The target is a Thermoanaerobacteraceae protein from the family of histone acetyltransferase HPA2 and related acetyltransferases. The site draws on helices, strands and loops, and is rich in tryptophan and tyrosine, with histidines and acidic side chains among them.

Target sequence: MENIEIIPVTEKSILSNFKKYLIKIYFEAYSSFPQYAYTHPREVKGYLQWLFNHSQGGFFVALEDTMPIGFISTDPSWEDHWLGEKVGEIHEIVVSPSSQKKGIGTLLLKKGIEFLQEKGHHTIGLWVGIENSKAQDFYKKHGFTPGPQAGKWLRMYLKLK

The starting design, a 76-residue minibinder: MTLDEFILGFNPQKLKDYLRKHPKMDKAFLKKAALSEYKKYKHFLKRKLGLNKEEMKEFVERLFDIFEKLRKEVNQ

Modelled complex:
């Protein structure tokens, strides 16, 4: 865990510097569940830009010795149609498979939750693949509980005090 | 969740309150508002609901129709 740094992506130029690596990490992280991912680099490039544009400073990259190894993107203005209210949304958490088992997912998740709490949210929401039991167990371990389903995706919520 | 269910989840009272605060919003502005909502949800529509390009165009059209209807109700 030494030399692990989590930095905010606060400017378009910072996103541009990381974009190639983040696209690579995205495809690597979804390699076991490609049905849940975009399949073309151009789509992922546009998706990353969308994630940044909706983050309001809540886009963080994990670095190991200055190299990106994971990221989280949040959205503090996401309208949840089941609850009828705005929630703190986590749109993506991905970690390079080669950097797994170093607790990077936990560090990123905690950073994203902290950011959304600072934005005033008491409910955090995310979508996870129905067939991705490992990710579901990870979120359950961190206090997320299941909600409704949309297609092949499961909604999960974290309620904060 | 289907597209119909997602669209029904928009809060009409919140949208009406917004429209009351902006009485000069015309048809062109309501189209821009519908496009703005589309931009917010496009990756949800595509990835979670599985919408193709034509279905996403239909979403924008349906939102615009809803906004026009609510505008008329507010203007009564």
């Amino acid at each position: 865990m030494e030399n692990i740094e989590i930095i905010p992506v606060t400017e378009k130029s910072i996103l541009s510097n990381f974009k190639k690596y983040l696209i690579k990490i995205y495809f690597e992280a979804y390699s076991s569940f490609p049905q849940y991912a975009y399949t073309h680099p151009r789509e992922v490039k546009g998706y990353l830009q969308w994630l940044f544009n909706h983050s309001q400073g809540g886009f963080f990259v994990a670095l190991e010795d200055t190299m990106p190894i994971g990221f989280i993107s949040t959205d503090p203005s996401w309208e949840d149609h089941w609850l009828g209210e705005k929630v703190g949304e986590i749109h993506e958490i991905v970690v390079s498979p080669s950097s797994q088992k170093k607790g990077i997912g936990t560090l990123l998740l905690k950073k994203g939750i902290e950011f959304l709490q600072e934005k005033g949210h008491h409910t955090i929401g995310l979508w996870v693949g129905i067939e991705n039991s490992k990710a579901q167990d990870f979120y359950k371990k961190h206090g997320f509980t299941p909600g409704p389903q949309a297609g092949k995706w499961l909604r999960m919520y974290l309620k904060l005090k | 969740m289907t597209l119909d269910e997602f669209i029904l989840g928009f809060n009409p009272q919140k949208l009406k309150d917004y429209l009351r605060k902006h009485p000069k919003m015309d048809k062109a502005f309501l189209k821009k508002a519908a496009l703005s909502e589309y931009k917010k949800y496009k990756h949800f529509l595509k990835r979670k609901l599985g919408l193709n390009k034509e279905e996403m165009k239909e979403f924008v059209e349906r939102l615009f129709d809803i906004f026009e209807k609510l505008r008329k109700e507010v203007n009564q």

All structures and binding effects here are computed predictions, not experimental findings.

The binder initially presents its third helix, with His43, Phe44, Arg47 and Lys48 against target aromatics, while its Phe6 and Phe10 rest on target His81. Mutations are always in the binder, and each design is built on and compared with the parent sequence, meaning the best so far.

## Design 1: position 48

With lysine 48 mutated to arginine, the variant and the parent sequence are predicted to bind about equally. Either side chain lies against target Trp127 and Trp153, as suits a long cation beside indole rings. Arginine finds no new partner, and Lys48 stays.

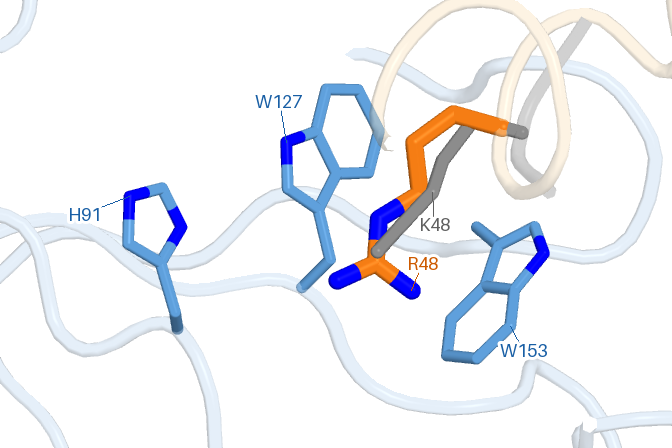
Lysine 48 (gray) to arginine (orange), with target His91, Trp127 and Trp153 in blue. In every panel, a dashed line is a polar contact in that particular model; some don't hold up in repeat predictions, and the text doesn't count them.

## Design 2: positions 5, 7 and 64

As a result of mutating glutamate 5 to aspartate, isoleucine 7 to leucine and phenylalanine 64 to tyrosine, predicted affinity is neither gained nor lost. These are conservative changes in the first and fourth helices, and none of the positions consistently touches the target before or after. Binder Met1 picks up a contact with target Ala150 to no evident benefit, and the mutations are dropped.

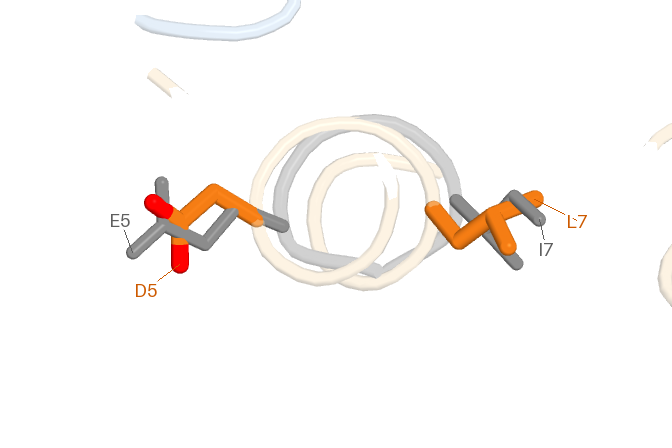
Glutamate 5 to aspartate and isoleucine 7 to leucine, with no target residue near enough to show.

## Design 3: positions 43 and 46

What histidine 43 to leucine and lysine 46 to tyrosine produce together is far weaker predicted binding. In the parent sequence, binder His43 sits against target Tyr38, Tyr47 and Trp50 and hydrogen bonds to Tyr38, while binder Lys46 forms a salt bridge with target Glu43.

Leucine cannot make that hydrogen bond, and tyrosine lacks the charge. Either loss could matter, but the variant cannot be placed reliably on the target, and I cannot divide the blame. Neither mutation is kept.

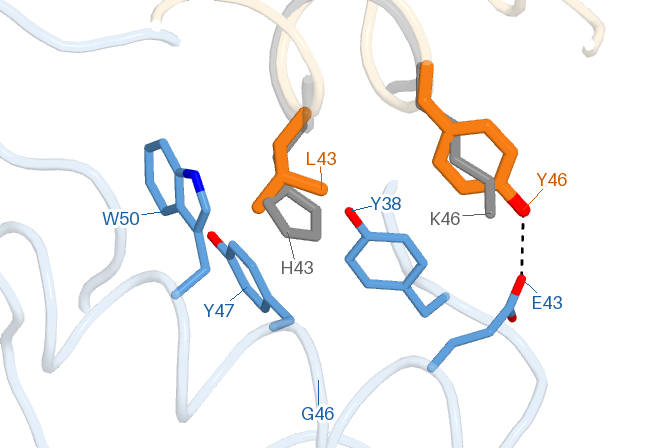
Histidine 43 to leucine and lysine 46 to tyrosine, with target Tyr38, Glu43, Gly46, Tyr47 and Trp50.

## Design 4: position 6

With phenylalanine 6 changed to histidine, the binder is predicted to underperform the parent sequence. This first-helix phenylalanine leans on target His81 and hydrogen bonds to it through the backbone. Histidine keeps the packing and bonds through its side chain instead, so the contacts show no obvious loss. I suspect the position prefers a nonpolar ring. Phe6 stays.

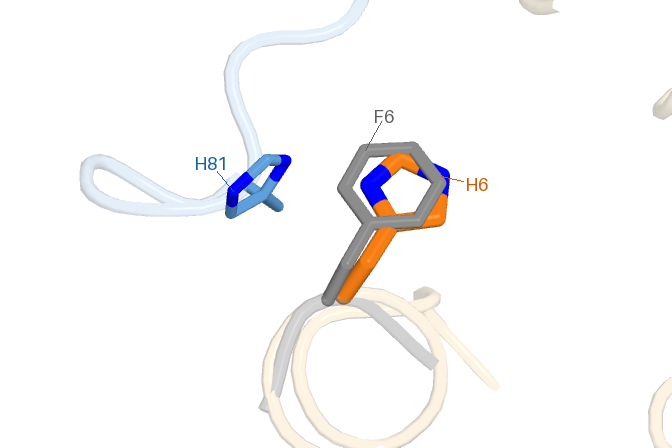
Phenylalanine 6 to histidine, beside target His81.

## Design 5: positions 39 and 40

In this binder, lysine 39 to aspartate together with lysine 40 to arginine boosts predicted binding. Both sit in the third helix. Asp39 retains the backbone hydrogen bond to target Trp50 and adds a hydrogen bond to target His54. Where Lys40 only grazes the surface, Arg40 settles against target His54 and Ser77, bonds to the Ser77 backbone and forms a salt bridge with target Asp75.

A guanidinium can serve several acceptors at once, which probably suits this spot. Binder Met1 loses a backbone hydrogen bond to target Gln149, apparently an affordable cost. Neither mutation is tested alone, and both enter the parent sequence.

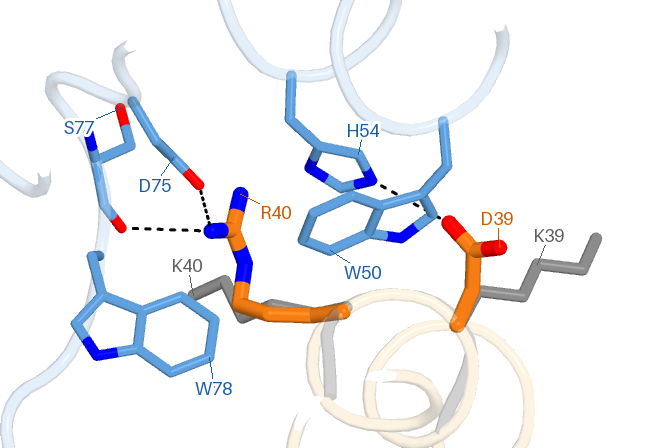
Lysine 39 to aspartate and lysine 40 to arginine, with target Trp50, His54, Asp75, Ser77 and Trp78.

## Design 6: positions 6 and 48

For the variant with phenylalanine 6 to histidine and lysine 48 to glycine, predicted affinity declines sharply, and no dependable complex emerges. His6 is already unfavorable alone, though less severely and in an earlier background. Glycine plausibly adds to the damage by removing the side chain that covers target Trp127 and Trp153 and by loosening the helix. Both are discarded.

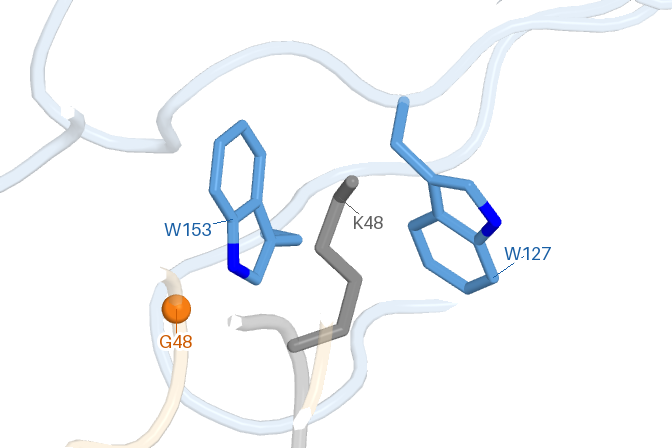
Lysine 48 to glycine, with target Trp127 and Trp153.

## Design 7: position 10

The phenylalanine 10 to arginine variant is expected to bind much like the parent sequence. This loop position goes from resting on target His81 to merely brushing it, and binder Phe6 loses its backbone bond there. Meanwhile binder Met1 reaches His81 and binder Arg47 gains packing against target Trp153, which may compensate. Phe10 is retained.

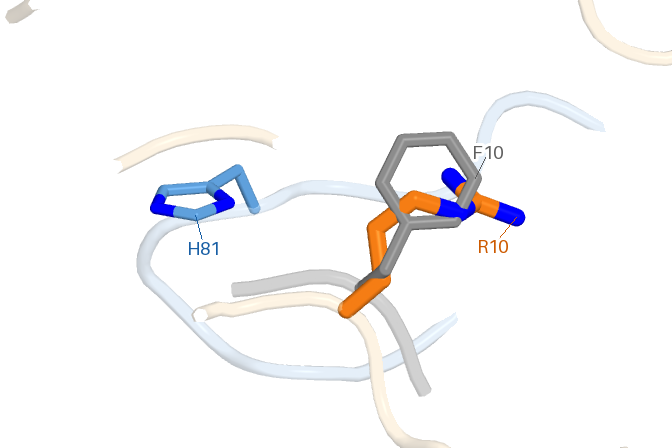
Phenylalanine 10 to arginine, beside target His81.

## Design 8: position 40

As a result of mutating arginine 40 to tyrosine, predicted affinity drops. The ring contacts target His54 and Trp78 and hydrogen bonds to the backbone of Ser77 and Trp78. However, the salt bridge to target Asp75 disappears, as does the bond from binder Asp39 to target His54. I infer that arginine's combination of charge and reach is worth more here than aromatic packing. Arg40 stays.

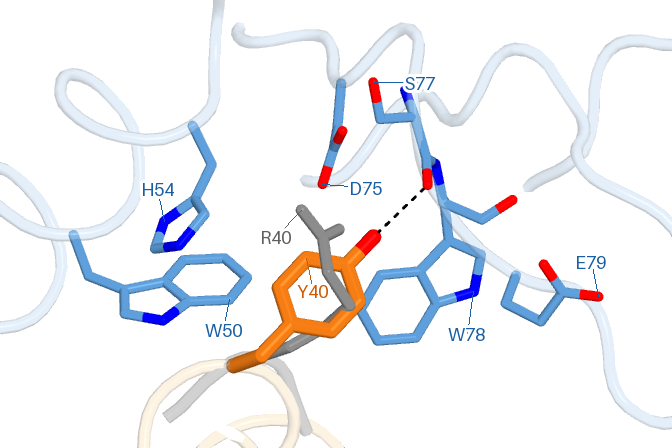
Arginine 40 to tyrosine, with target Trp50, His54, Asp75, Ser77, Trp78 and Glu79.

## Design 9: position 41

What tyrosine 41 to phenylalanine produces is essentially unaltered binding in the model. This third-helix ring still lies on target Trp78 and His81 and now touches Glu79, but its hydrogen bond to His81 is gone. Binder Arg40 also loses its packing against target Ser77. The hydroxyl looks dispensable, although the parent sequence keeps Tyr41.

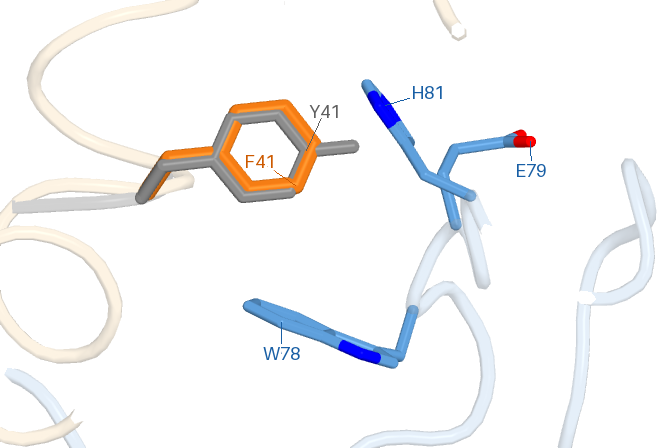
Tyrosine 41 to phenylalanine, with target Trp78, Glu79 and His81.

## Design 10: positions 6, 43 and 49

With phenylalanine 6 to isoleucine, histidine 43 to arginine and leucine 49 to tryptophan in place, the binder is predicted to fall far short of the parent sequence. There is no trustworthy bound arrangement to inspect. Isoleucine removes a ring from beside target His81, arginine may fit poorly among the aromatics around position 43, and tryptophan adds bulk where leucine only skims target Ala150. Any could contribute, and none is carried forward.

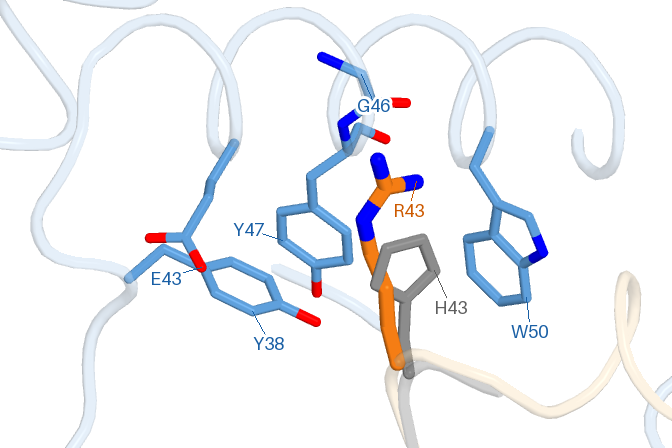
Histidine 43 to arginine, laid onto the earlier design's pose, with target Tyr38, Glu43, Gly46, Tyr47 and Trp50.

## Design 11: position 9

In this binder, glycine 9 to serine strengthens predicted binding. Glycine, in the first helix, hardly reaches target His81, whereas serine both touches it and hydrogen bonds to it. A small hydroxyl-bearing side chain seems well sized for the gap.

Elsewhere, binder Phe6 gives up its backbone bond to His81, and binder Arg47 trades its contacts with target Tyr47 for packing against Ala37. Ser9 joins the parent sequence.

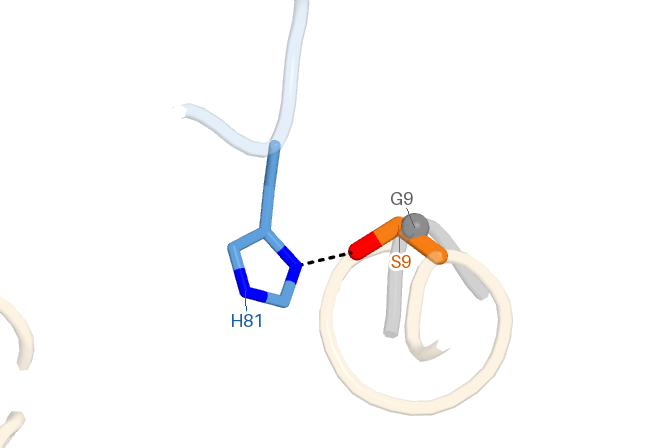
Glycine 9 to serine, beside target His81.

## Design 12: positions 43 and 48

For the variant with histidine 43 to phenylalanine and lysine 48 to arginine, computed affinity declines. Phe43 keeps the same aromatic neighbors and adds target Gly46, but cannot hydrogen bond to target Tyr38. Arg48 covers the same tryptophans as lysine. Binder Arg47 leaves target Ala37 and gains hydrogen bonds to target Tyr26, Tyr30 and Tyr47, without rescuing the design.

Since Arg48 alone is neutral in the starting background, the loss of histidine is the likelier cause. The parent sequence stands.

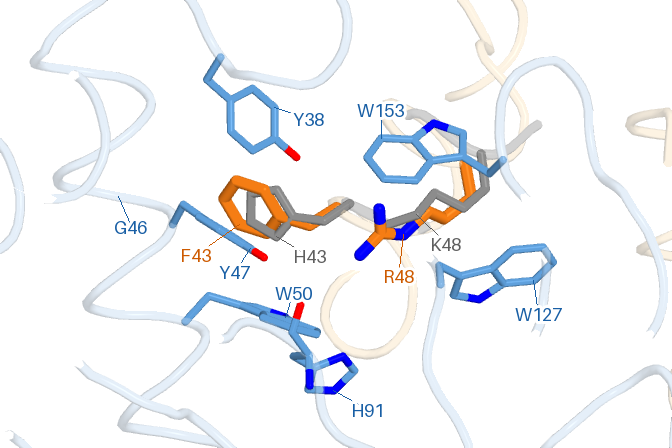
Histidine 43 to phenylalanine and lysine 48 to arginine, with target Tyr38, Gly46, Tyr47, Trp50, His91, Trp127 and Trp153.

## Design 13: positions 9 and 47

Set against the parent sequence, the variant with serine 9 to asparagine and arginine 47 to lysine is predicted to bind more weakly. Asn9 loses the hydrogen bond to target His81 and scarcely meets it. Lys47 contacts target Tyr38 and Trp153 and pairs with Glu92, but lacks arginine's bond to the target Tyr36 backbone and its contact with Ala37.

Preserving polarity or charge does not preserve geometry, and either change may be responsible. Both are dropped.

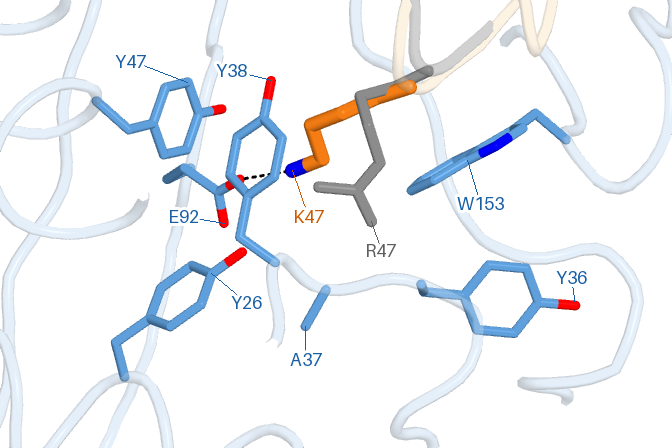
Arginine 47 to lysine, with target Tyr26, Tyr36, Ala37, Tyr38, Tyr47, Glu92 and Trp153.

## Design 14: positions 8, 25 and 55

As a result of leucine 8 to alanine, methionine 25 to glutamine and glutamate 55 to glutamine, predicted affinity is gained. The positions lie in the first helix, a loop and the fourth helix, respectively. None holds a lasting target contact before or after, so the interface does not explain the result. An effect on the binder's own fold or surface is possible. All three pass into the parent sequence as a group.

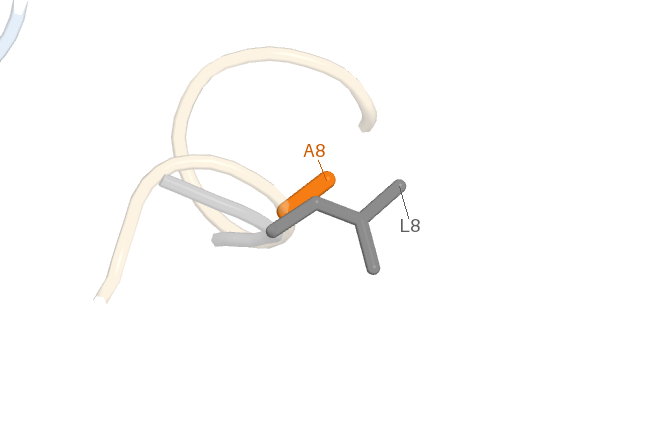
Leucine 8 to alanine, with no target residue near enough to show.

## Design 15: position 6

What phenylalanine 6 to tyrosine produces is weaker modelled binding. Tyr6 stays against target His81 and adds a hydrogen bond to it, and binder Arg40 gains contacts with target His54. But binder Tyr41 loses both its packing and its hydrogen bond with His81, so the two tyrosines may compete. As with histidine, a more polar ring here makes a side-chain bond yet fares worse. Phe6 stays.

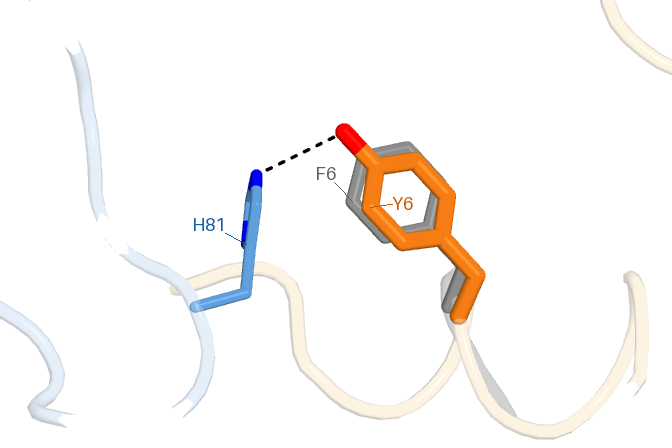
Phenylalanine 6 to tyrosine, beside target His81.

## Design 16: position 63

With leucine 63 changed to methionine, the binder is predicted to roughly match the parent sequence. One hydrophobic side chain replaces another in the fourth helix, and neither engages the target consistently. Leu63 is kept.

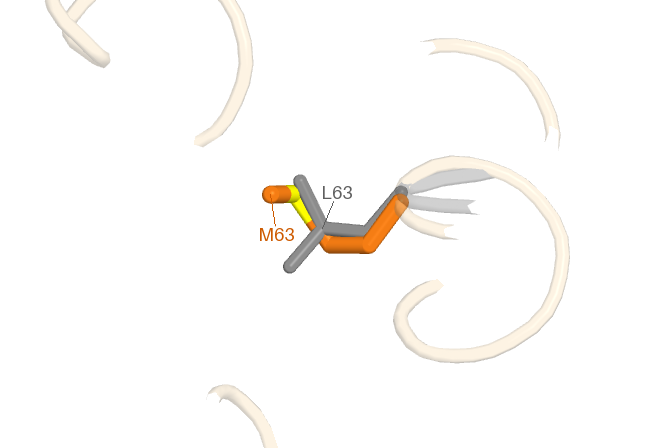
Leucine 63 to methionine, with no target residue near enough to show.

## The final design and what the target wants

The best overall is design 14, predicted to bind far better than the start. It carries leucine 8 to alanine, glycine 9 to serine, methionine 25 to glutamine, lysine 39 to aspartate, lysine 40 to arginine and glutamate 55 to glutamine, and its interface is modelled with confidence.

Final sequence: MTLDEFIASFNPQKLKDYLRKHPKQDKAFLKKAALSEYDRYKHFLKRKLGLNKEQMKEFVERLFDIFEKLRKEVNQ

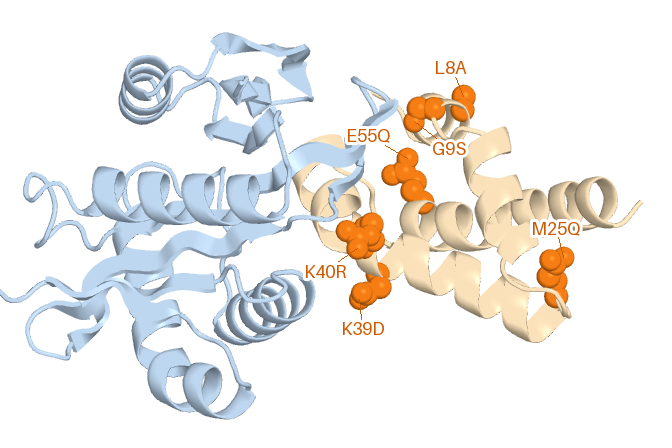
The final complex, with the target pale blue, the binder pale orange and side chains that differ from the start as orange spheres.

The predictions favor a third helix that covers the target's aromatics while supplying well-placed polar groups. At binder position 43 they favor histidine, which lies against target Tyr38, Tyr47 and Trp50 and bonds to Tyr38. Every design replacing it fares worse, though each carries other mutations too. They favor arginine at 40, reaching target Asp75 and the Ser77 backbone, alongside aspartate at 39 for target His54.

Position 41 accepts tyrosine or phenylalanine against target Trp78, and position 48 accepts lysine or arginine against target Trp127 and Trp153. The best model also keeps binder Lys46 and Arg47, paired with target Glu43 and Glu92 respectively, although neither is varied alone. Binder Lys42 and Phe44 cover target tryptophans but remain untested.

Around target His81, the predictions favor nonpolar phenylalanine at binder position 6 and a small serine at 9, while position 10 tolerates arginine. They also favor binder Ala8, Gln25 and Gln55 as a set, away from the interface. They argue against polar rings at 6, against trading the charge at 40 for a ring and, less directly, against replacing His43 or stripping the side chain from 48.